Engineer: A methionine at the very tip of the chain marks this site, alongside a helix, nearby strands and loops. The target is an Lrp/AsnC ligand binding domain-containing protein from Phyllobacteriaceae.

Target sequence: MKPVFVQLRCQPGKTYEVADALYKREIASELYSTSGDYDLLLKVYIEDGVDVGKFINDNVANIPGIVRSLTTLTFRAF

Starting nanobody: QVQLVESGGGLVQAEGSLRLSCLVSGDVSFDDYVGWYRQAPGKQREFVARILYLGRAKYADSVRGRFTISKDNSKKTLYLQMGSLQPEDTAVYYCRLDDYDTYWGQGTQVTVSS

Folding the sequences together gives this model.
Amino acid sequence: MKPVFVQLRCQPGKTYEVADALYKREIASELYSTSGDYDLLLKVYIEDGVDVGKFINDNVANIPGIVRSLTTLTFRAF
Amino acid sequence: QVQLVESGGGLVQAEGSLRLSCLVSGDVSFDDYVGWYRQAPGKQREFVARILYLGRAKYADSVRGRFTISKDNSKKTLYLQMGSLQPEDTAVYYCRLDDYDTYWGQGTQVTVSS
């Protein structure tokens, strides 16, 4: 499996609630608070053959308090 | 080269316990995907448990509450503590590690007699 990274922009004051929801959903391999245009950086592993867009929509983007997300696929480590 | 070596399998009576170990060697991050799978005769390999962040773990529903996954980063060893074992838990148990490549161990046999 290749990791997928998701950057999340949260509503003001909602970042910890979103992080707690991600913790409880048992999907996060890593989760960081970040500076800049996004508030959270999420690392997940998605099983081969699963639709990544659907997985993110069903398991991440539906969490209350998320304004927008950016999904980054990875292909290789150097 | 990456190697995963399982140990701790064997024959145990129902309601018994076993502790499986998986020693990981080679140039690979132990902080990525690590987990346990199992394969019963005539069945597809199925997920058992994996490590998540901040002390979390994910379990298959069939083993939740009976099995505990843990790891020791200093020893590069993944553990599976199996309690309240039932005949349905009989399988070959595999350690898995993903670091863009998927690595499997050779498996260790667990047999639970009634």

Analyst: Every structure and binding change here is computed by a model, not measured. Numbering runs sequentially along each chain, without an antibody scheme. Mutations are in the binder, and each mutant is compared with the parent, the best design so far.

Engineer: The binder's Tyr33, in CDR1, rests against the target's Met1 and Tyr45. Is p.Tyr33Gly predicted to bind more strongly or more weakly?

Analyst: Far more weakly, with no reliable pose. Glycine removes the side chain and may loosen the loop.

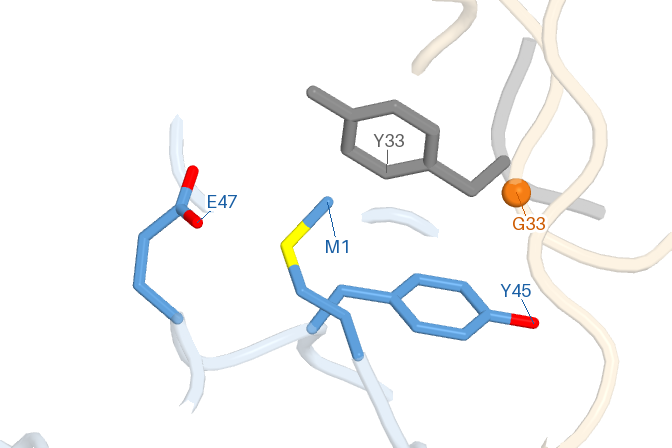
The p.Tyr33Gly site near Met1, Tyr45 and Glu47, with the old side chain gray, the new residue orange and target residues blue. Dashes in these pictures mark polar contacts in a single prediction; the discussion ignores those that don't recur across predictions.

Engineer: Arg50 in CDR2 hydrogen-bonds to the target's Ser29. Should I expect p.Arg50Ser to boost binding?

Analyst: No, expect a steep decline. The model cannot place this mutant confidently; serine is probably too short to reach Ser29.

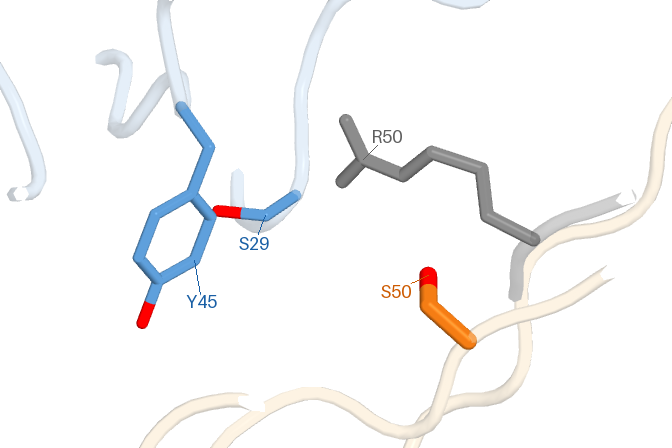
Close-up of p.Arg50Ser with the target's Ser29 and Tyr45.

Engineer: Thr102 in CDR3 hydrogen-bonds to the backbone of the target's Met1. Does p.Thr102Tyr strengthen the hold?

Analyst: No, predicted binding gets much weaker, and the pose is uncertain. A ring may crowd the target's N-terminus.

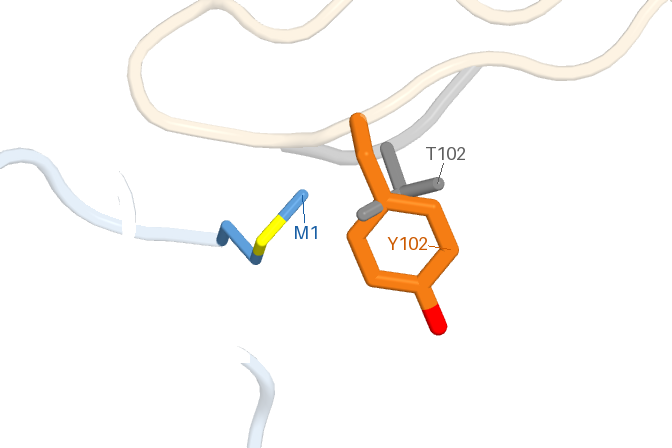
The p.Thr102Tyr mutant laid onto the parent's pose, beside the target's Met1.

Engineer: Back to Tyr33, against the target's Met1 and Tyr45. Stronger or weaker with p.Tyr33Ser?

Analyst: Neither; the prediction is about equal, so the parent stays. Serine still touches Tyr45. The binder's Arg50 leaves Ser29 to contact Met1 and form a salt bridge with Glu47, while its Arg56 gains a hydrogen bond to the Lys24 backbone. These shifts may compensate for the ring.

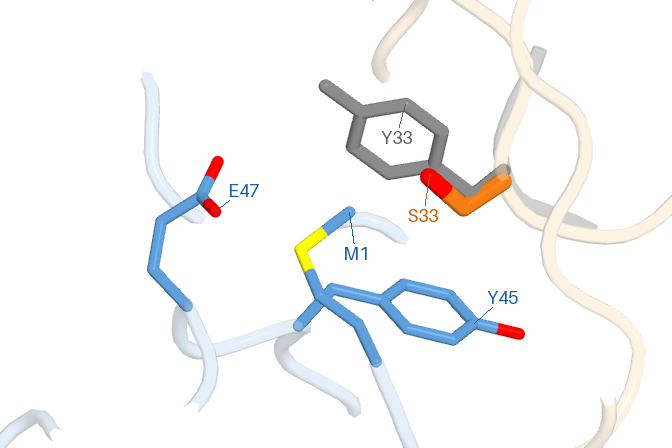
Close-up of p.Tyr33Ser with the target's Met1, Tyr45 and Glu47.

Engineer: Should I expect a boost from p.Tyr33Lys, at that same spot?

Analyst: No, expect a large drop, without a trustworthy pose. Since serine is tolerated, losing the ring cannot be the whole reason. A positive charge may sit badly near the target's Lys43 and N-terminus.

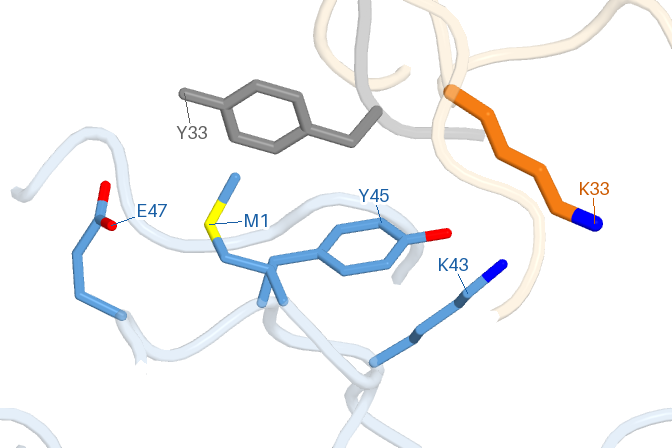
Close-up of p.Tyr33Lys with the target's Met1, Lys43, Tyr45 and Glu47.

Engineer: Asp98 in CDR3 touches the target's Met1 and hydrogen-bonds to its backbone. Does p.Asp98Gln tighten the grip?

Analyst: No, modelled binding is far weaker, and no clear pose emerges. Glutamine lacks the negative charge that plausibly suits the target's N-terminal amine and Lys2.

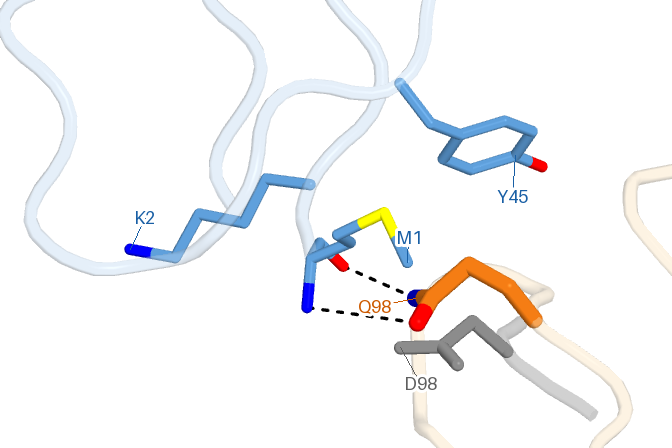
Close-up of p.Asp98Gln with the target's Met1, Lys2 and Tyr45.

Engineer: Tyr100 in CDR3 lies against the target's Lys2, Pro3 and Thr74 through Ala77, hydrogen-bonding to Thr74. Which word fits p.Tyr100Arg, stronger or weaker?

Analyst: Stronger, by prediction, and it becomes the parent. Arginine trades that patch for the target's terminal Phe78. The binder's Tyr33 gains a hydrogen bond to Glu47 and its Leu52 meets Ile27, while Asp98 loses its packing against Met1. Arginine may suit the aromatic ring and nearby terminal carboxylate, or let the whole binder settle better.

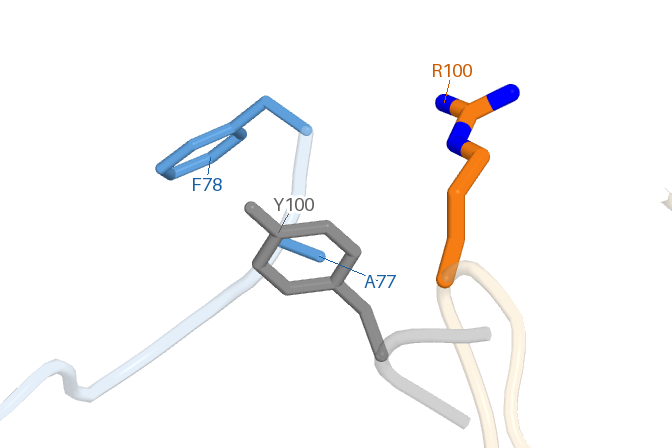
The p.Tyr100Arg site by the target's Ala77 and Phe78, with the old binder laid onto the new pose.

Engineer: Arg56 in CDR2 leans on the target's Tyr23 and Glu26, forming a salt bridge with the latter. Should I expect p.Arg56Asn to help?

Analyst: No, expect much weaker binding. Asparagine touches only Glu26. The binder's Tyr53 loses its packing against Tyr23 and Ser29, and Arg50 slips off Tyr45, though Arg100 gains a hydrogen bond to the Phe78 backbone. Losing both charge and reach probably unsettles CDR2.

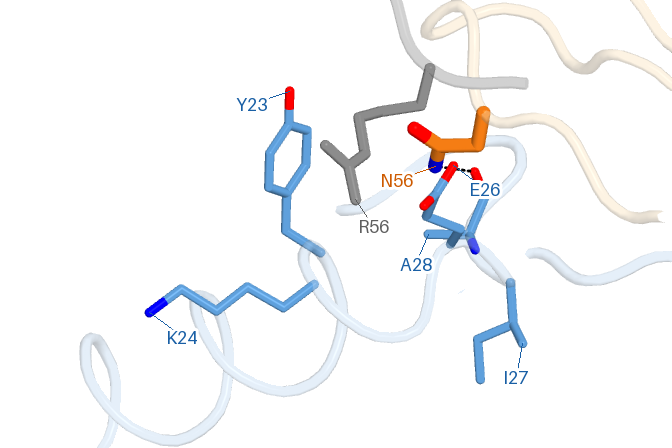
Close-up of p.Arg56Asn with the target's Tyr23, Lys24 and Glu26.

Engineer: Tyr33 now bonds to the target's Glu47 besides touching Met1 and Tyr45. Does p.Tyr33Gly strengthen binding in this parent?

Analyst: No, it is again predicted to be far weaker, with no dependable pose. Glycine may be too flexible here, and it lacks the hydroxyl that tyrosine and serine share.

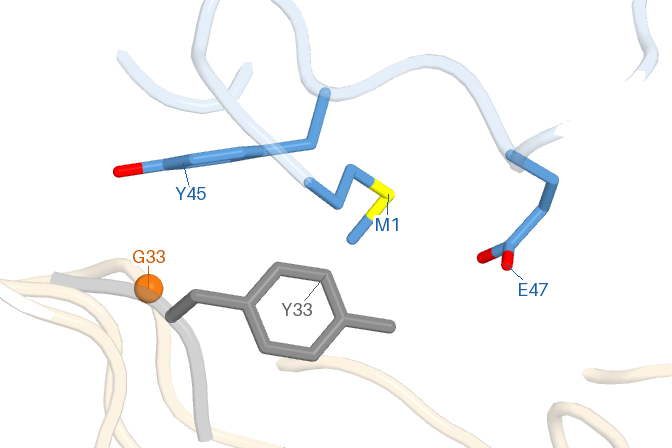
Close-up of p.Tyr33Gly with the target's Met1, Tyr45 and Glu47.

Engineer: Asp32 in CDR1 forms a salt bridge with the target's Lys43 and touches and hydrogen-bonds to Tyr45, but sits near the like-charged Glu30. Stronger or weaker with p.Asp32Val?

Analyst: Much weaker in the model, which finds no convincing pose. The polar bonds probably outweigh any repulsion from Glu30.

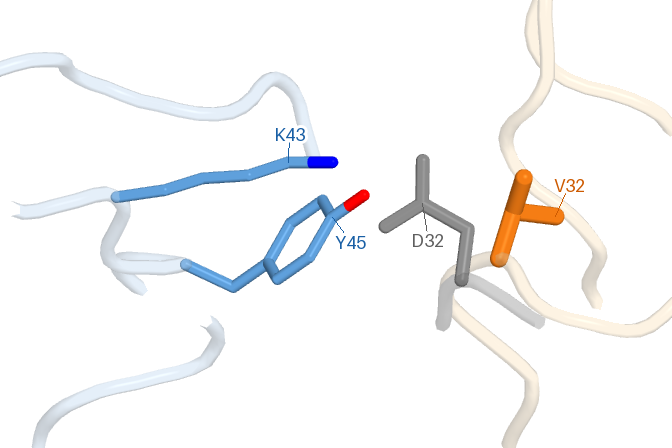
Close-up of p.Asp32Val with the target's Lys43 and Tyr45.

Engineer: Lys58 in CDR2 only grazes the target's Glu26. Should I expect a gain from p.Lys58Tyr?

Analyst: No, expect a sharp decline and an unresolved pose. So light a contact doesn't explain that, though attraction to Glu26 could act at a distance.

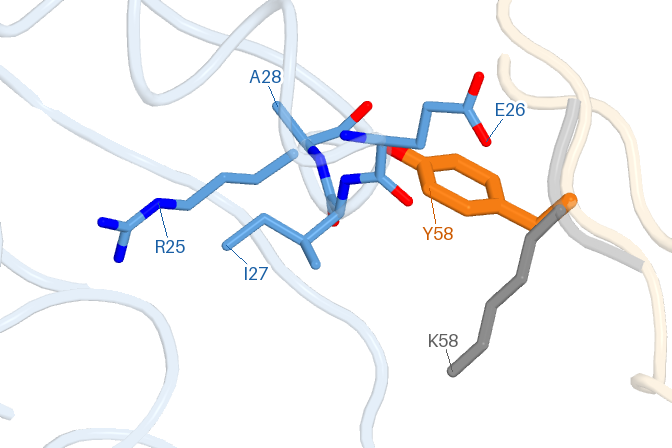
The p.Lys58Tyr mutant laid onto the parent's pose, near the target's Arg25, Glu26 and Ile27.

Engineer: Does p.Arg56Ile, at the residue contacting the target's Tyr23 and Glu26, strengthen the hold?

Analyst: No, computed binding falls a long way, with no secure placement. Like asparagine, isoleucine cannot form the salt bridge, and hydrophobic bulk seems no substitute.

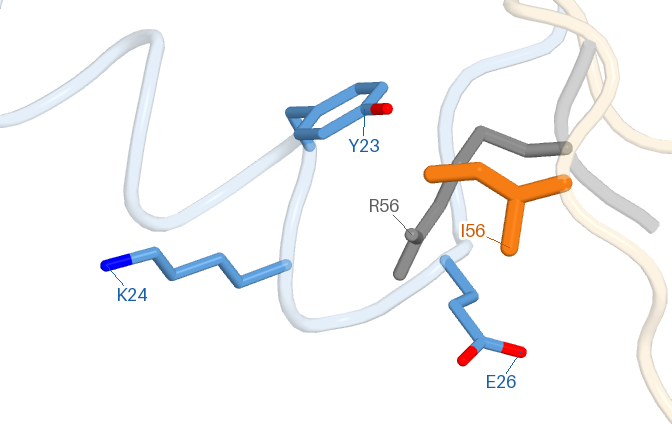
Close-up of p.Arg56Ile with the target's Tyr23, Lys24 and Glu26.

Engineer: In this parent, Thr102 just brushes the target's Met1. Is p.Thr102Leu stronger or weaker?

Analyst: Far weaker, as predicted, and the pose is unreliable. The faint contact explains little. Both leucine and tyrosine are larger than threonine, so space may be tight, or CDR3 may need threonine for its shape.

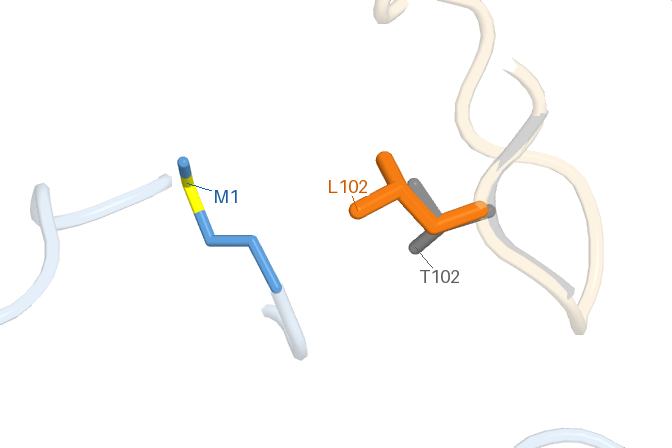
The p.Thr102Leu mutant laid onto the parent's pose, beside the target's Met1.

Engineer: Asp98 still hydrogen-bonds to the backbone of the target's Met1. Should I expect p.Asp98Glu to boost binding?

Analyst: Yes, a boost is predicted, and the mutation is carried forward. Glutamate gives up that bond and reaches the target's Tyr45. The binder's Arg50 leaves Tyr45, and its framework Tyr37 packs against Glu47. Glutamine has similar length but fared badly, albeit in an earlier parent, so reach probably pays only with the charge retained.

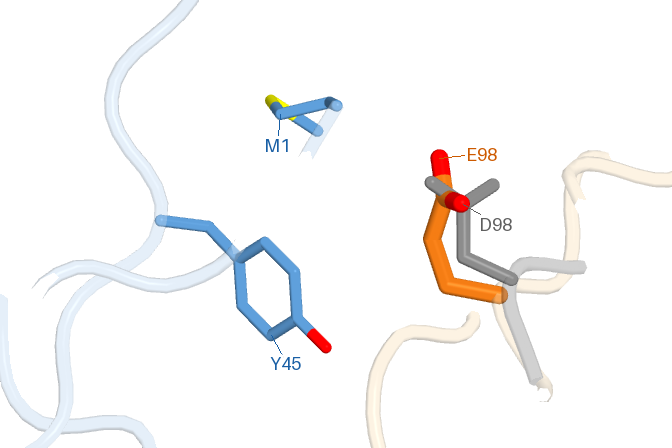
Close-up of p.Asp98Glu with the target's Met1 and Tyr45.

Engineer: Leu54 in CDR2 rests on Tyr23 of the target's helix. Does p.Leu54Arg strengthen the hold?

Analyst: Yes, predicted binding strengthens, making this the parent. Arginine keeps the packing, and its backbone now hydrogen-bonds to Tyr23. Its long side chain may suit the ring while seating the loop better.

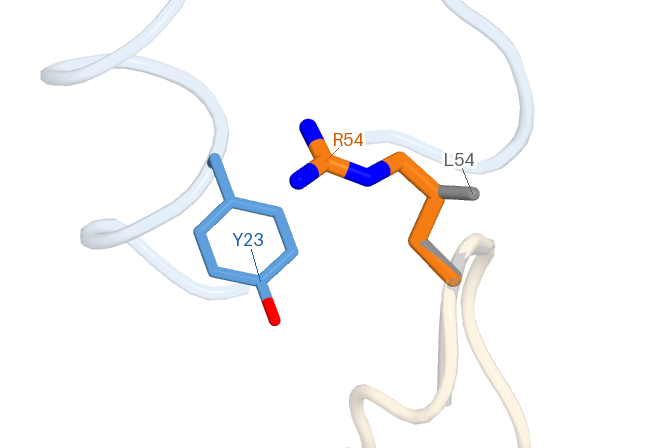
Close-up of p.Leu54Arg with the target's Tyr23.

Engineer: Asp32 keeps its bonds to the target's Lys43 and Tyr45, close to Glu30. Stronger or weaker with p.Asp32Ile?

Analyst: Much weaker by the model, which settles on no pose. As with valine, a hydrophobic branch likely leaves those polar partners unsatisfied.

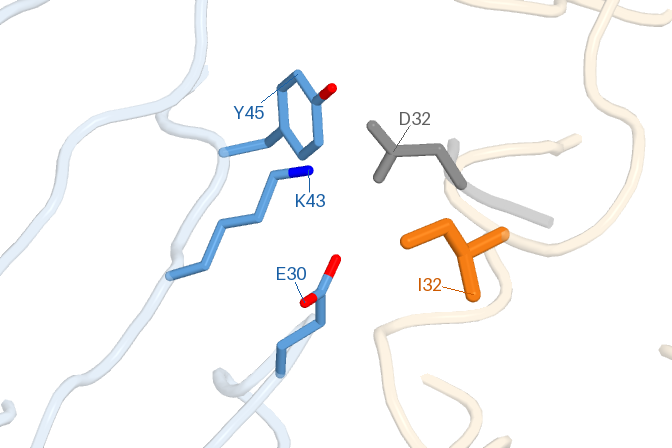
The p.Asp32Ile mutant laid onto the parent's pose, near the target's Glu30, Lys43 and Tyr45.

Engineer: Tyr53 in CDR2 nestles against the target's Tyr23, Ala28, Ser29 and Leu31, with a backbone-to-backbone hydrogen bond to Ala28. Should I expect p.Tyr53Ser to help?

Analyst: No, expect a decline. Serine keeps that bond and adds another to the Ala28 backbone, but the ring's packing disappears. The binder's Leu52 loses Ile27, and Arg56 loses its Lys24 backbone bond and its packing against Glu26. The ring probably steadies its neighbours by filling the space between helix and strand.

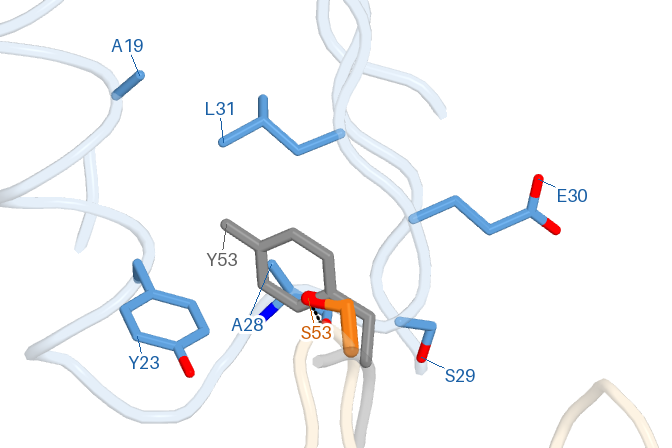
Close-up of p.Tyr53Ser with the target's Tyr23, Ala28, Ser29 and Leu31.

Engineer: Arg56 now hydrogen-bonds to the backbones of the target's Tyr23 and Lys24, alongside its packing and Glu26 salt bridge. Does p.Arg56Lys strengthen binding?

Analyst: No, predicted binding stays roughly where it was, and the parent stands. Lysine loses the backbone bonds but keeps the salt bridge and packs against Tyr23 and Glu26. A long, positive side chain seems to be what counts.

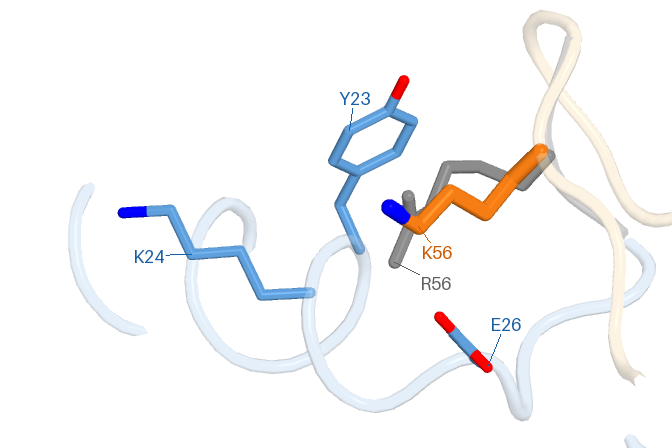
Close-up of p.Arg56Lys with the target's Tyr23, Lys24 and Glu26.

Engineer: And p.Arg56Pro, in place of those same arginine contacts: stronger or weaker?

Analyst: Far weaker in the prediction, with no credible pose. Proline lacks both charge and reach, and may distort the backbone.

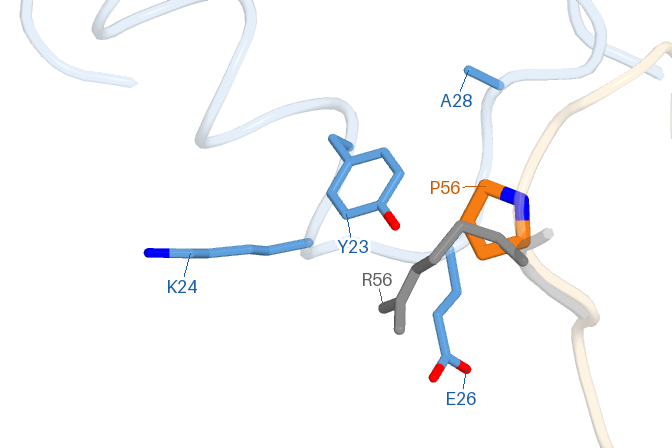
The p.Arg56Pro mutant laid onto the parent's pose, near the target's Tyr23, Lys24 and Glu26.

Engineer: Which design comes out best overall?

Analyst: The one carrying p.Leu54Arg/p.Asp98Glu/p.Tyr100Arg. It is predicted to bind far better than the starting nanobody, with a confidently modelled interface.

Final sequence: QVQLVESGGGLVQAEGSLRLSCLVSGDVSFDDYVGWYRQAPGKQREFVARILYRGRAKYADSVRGRFTISKDNSKKTLYLQMGSLQPEDTAVYYCRLEDRDTYWGQGTQVTVSS

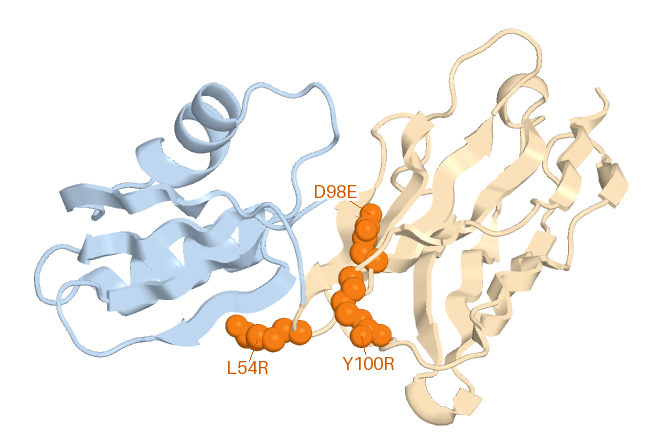
The final complex, target pale blue and binder pale orange, with the side chains from p.Leu54Arg/p.Asp98Glu/p.Tyr100Arg as orange spheres.

Engineer: So what does this target want from a binder?

Analyst: Around the target's Tyr23 and Glu26, the predictions favor a ring at binder position 53, arginine at 54, and arginine or lysine at 56. They favor keeping Arg50 within reach of the target's Ser29.

Facing the target's Lys43, Tyr45 and Met1, they favor acids, aspartate at binder position 32 and glutamate at 98, with tyrosine or serine at 33. Beside the target's Phe78, they prefer arginine to tyrosine at 100.

They disfavor hydrophobic residues at 32, glycine or lysine at 33, and uncharged replacements at 50, 56 and 98. Even at the lightly touching Lys58 and Thr102, the replacements tried are predicted to cost a great deal, so a sparse contact does not make a position free to change.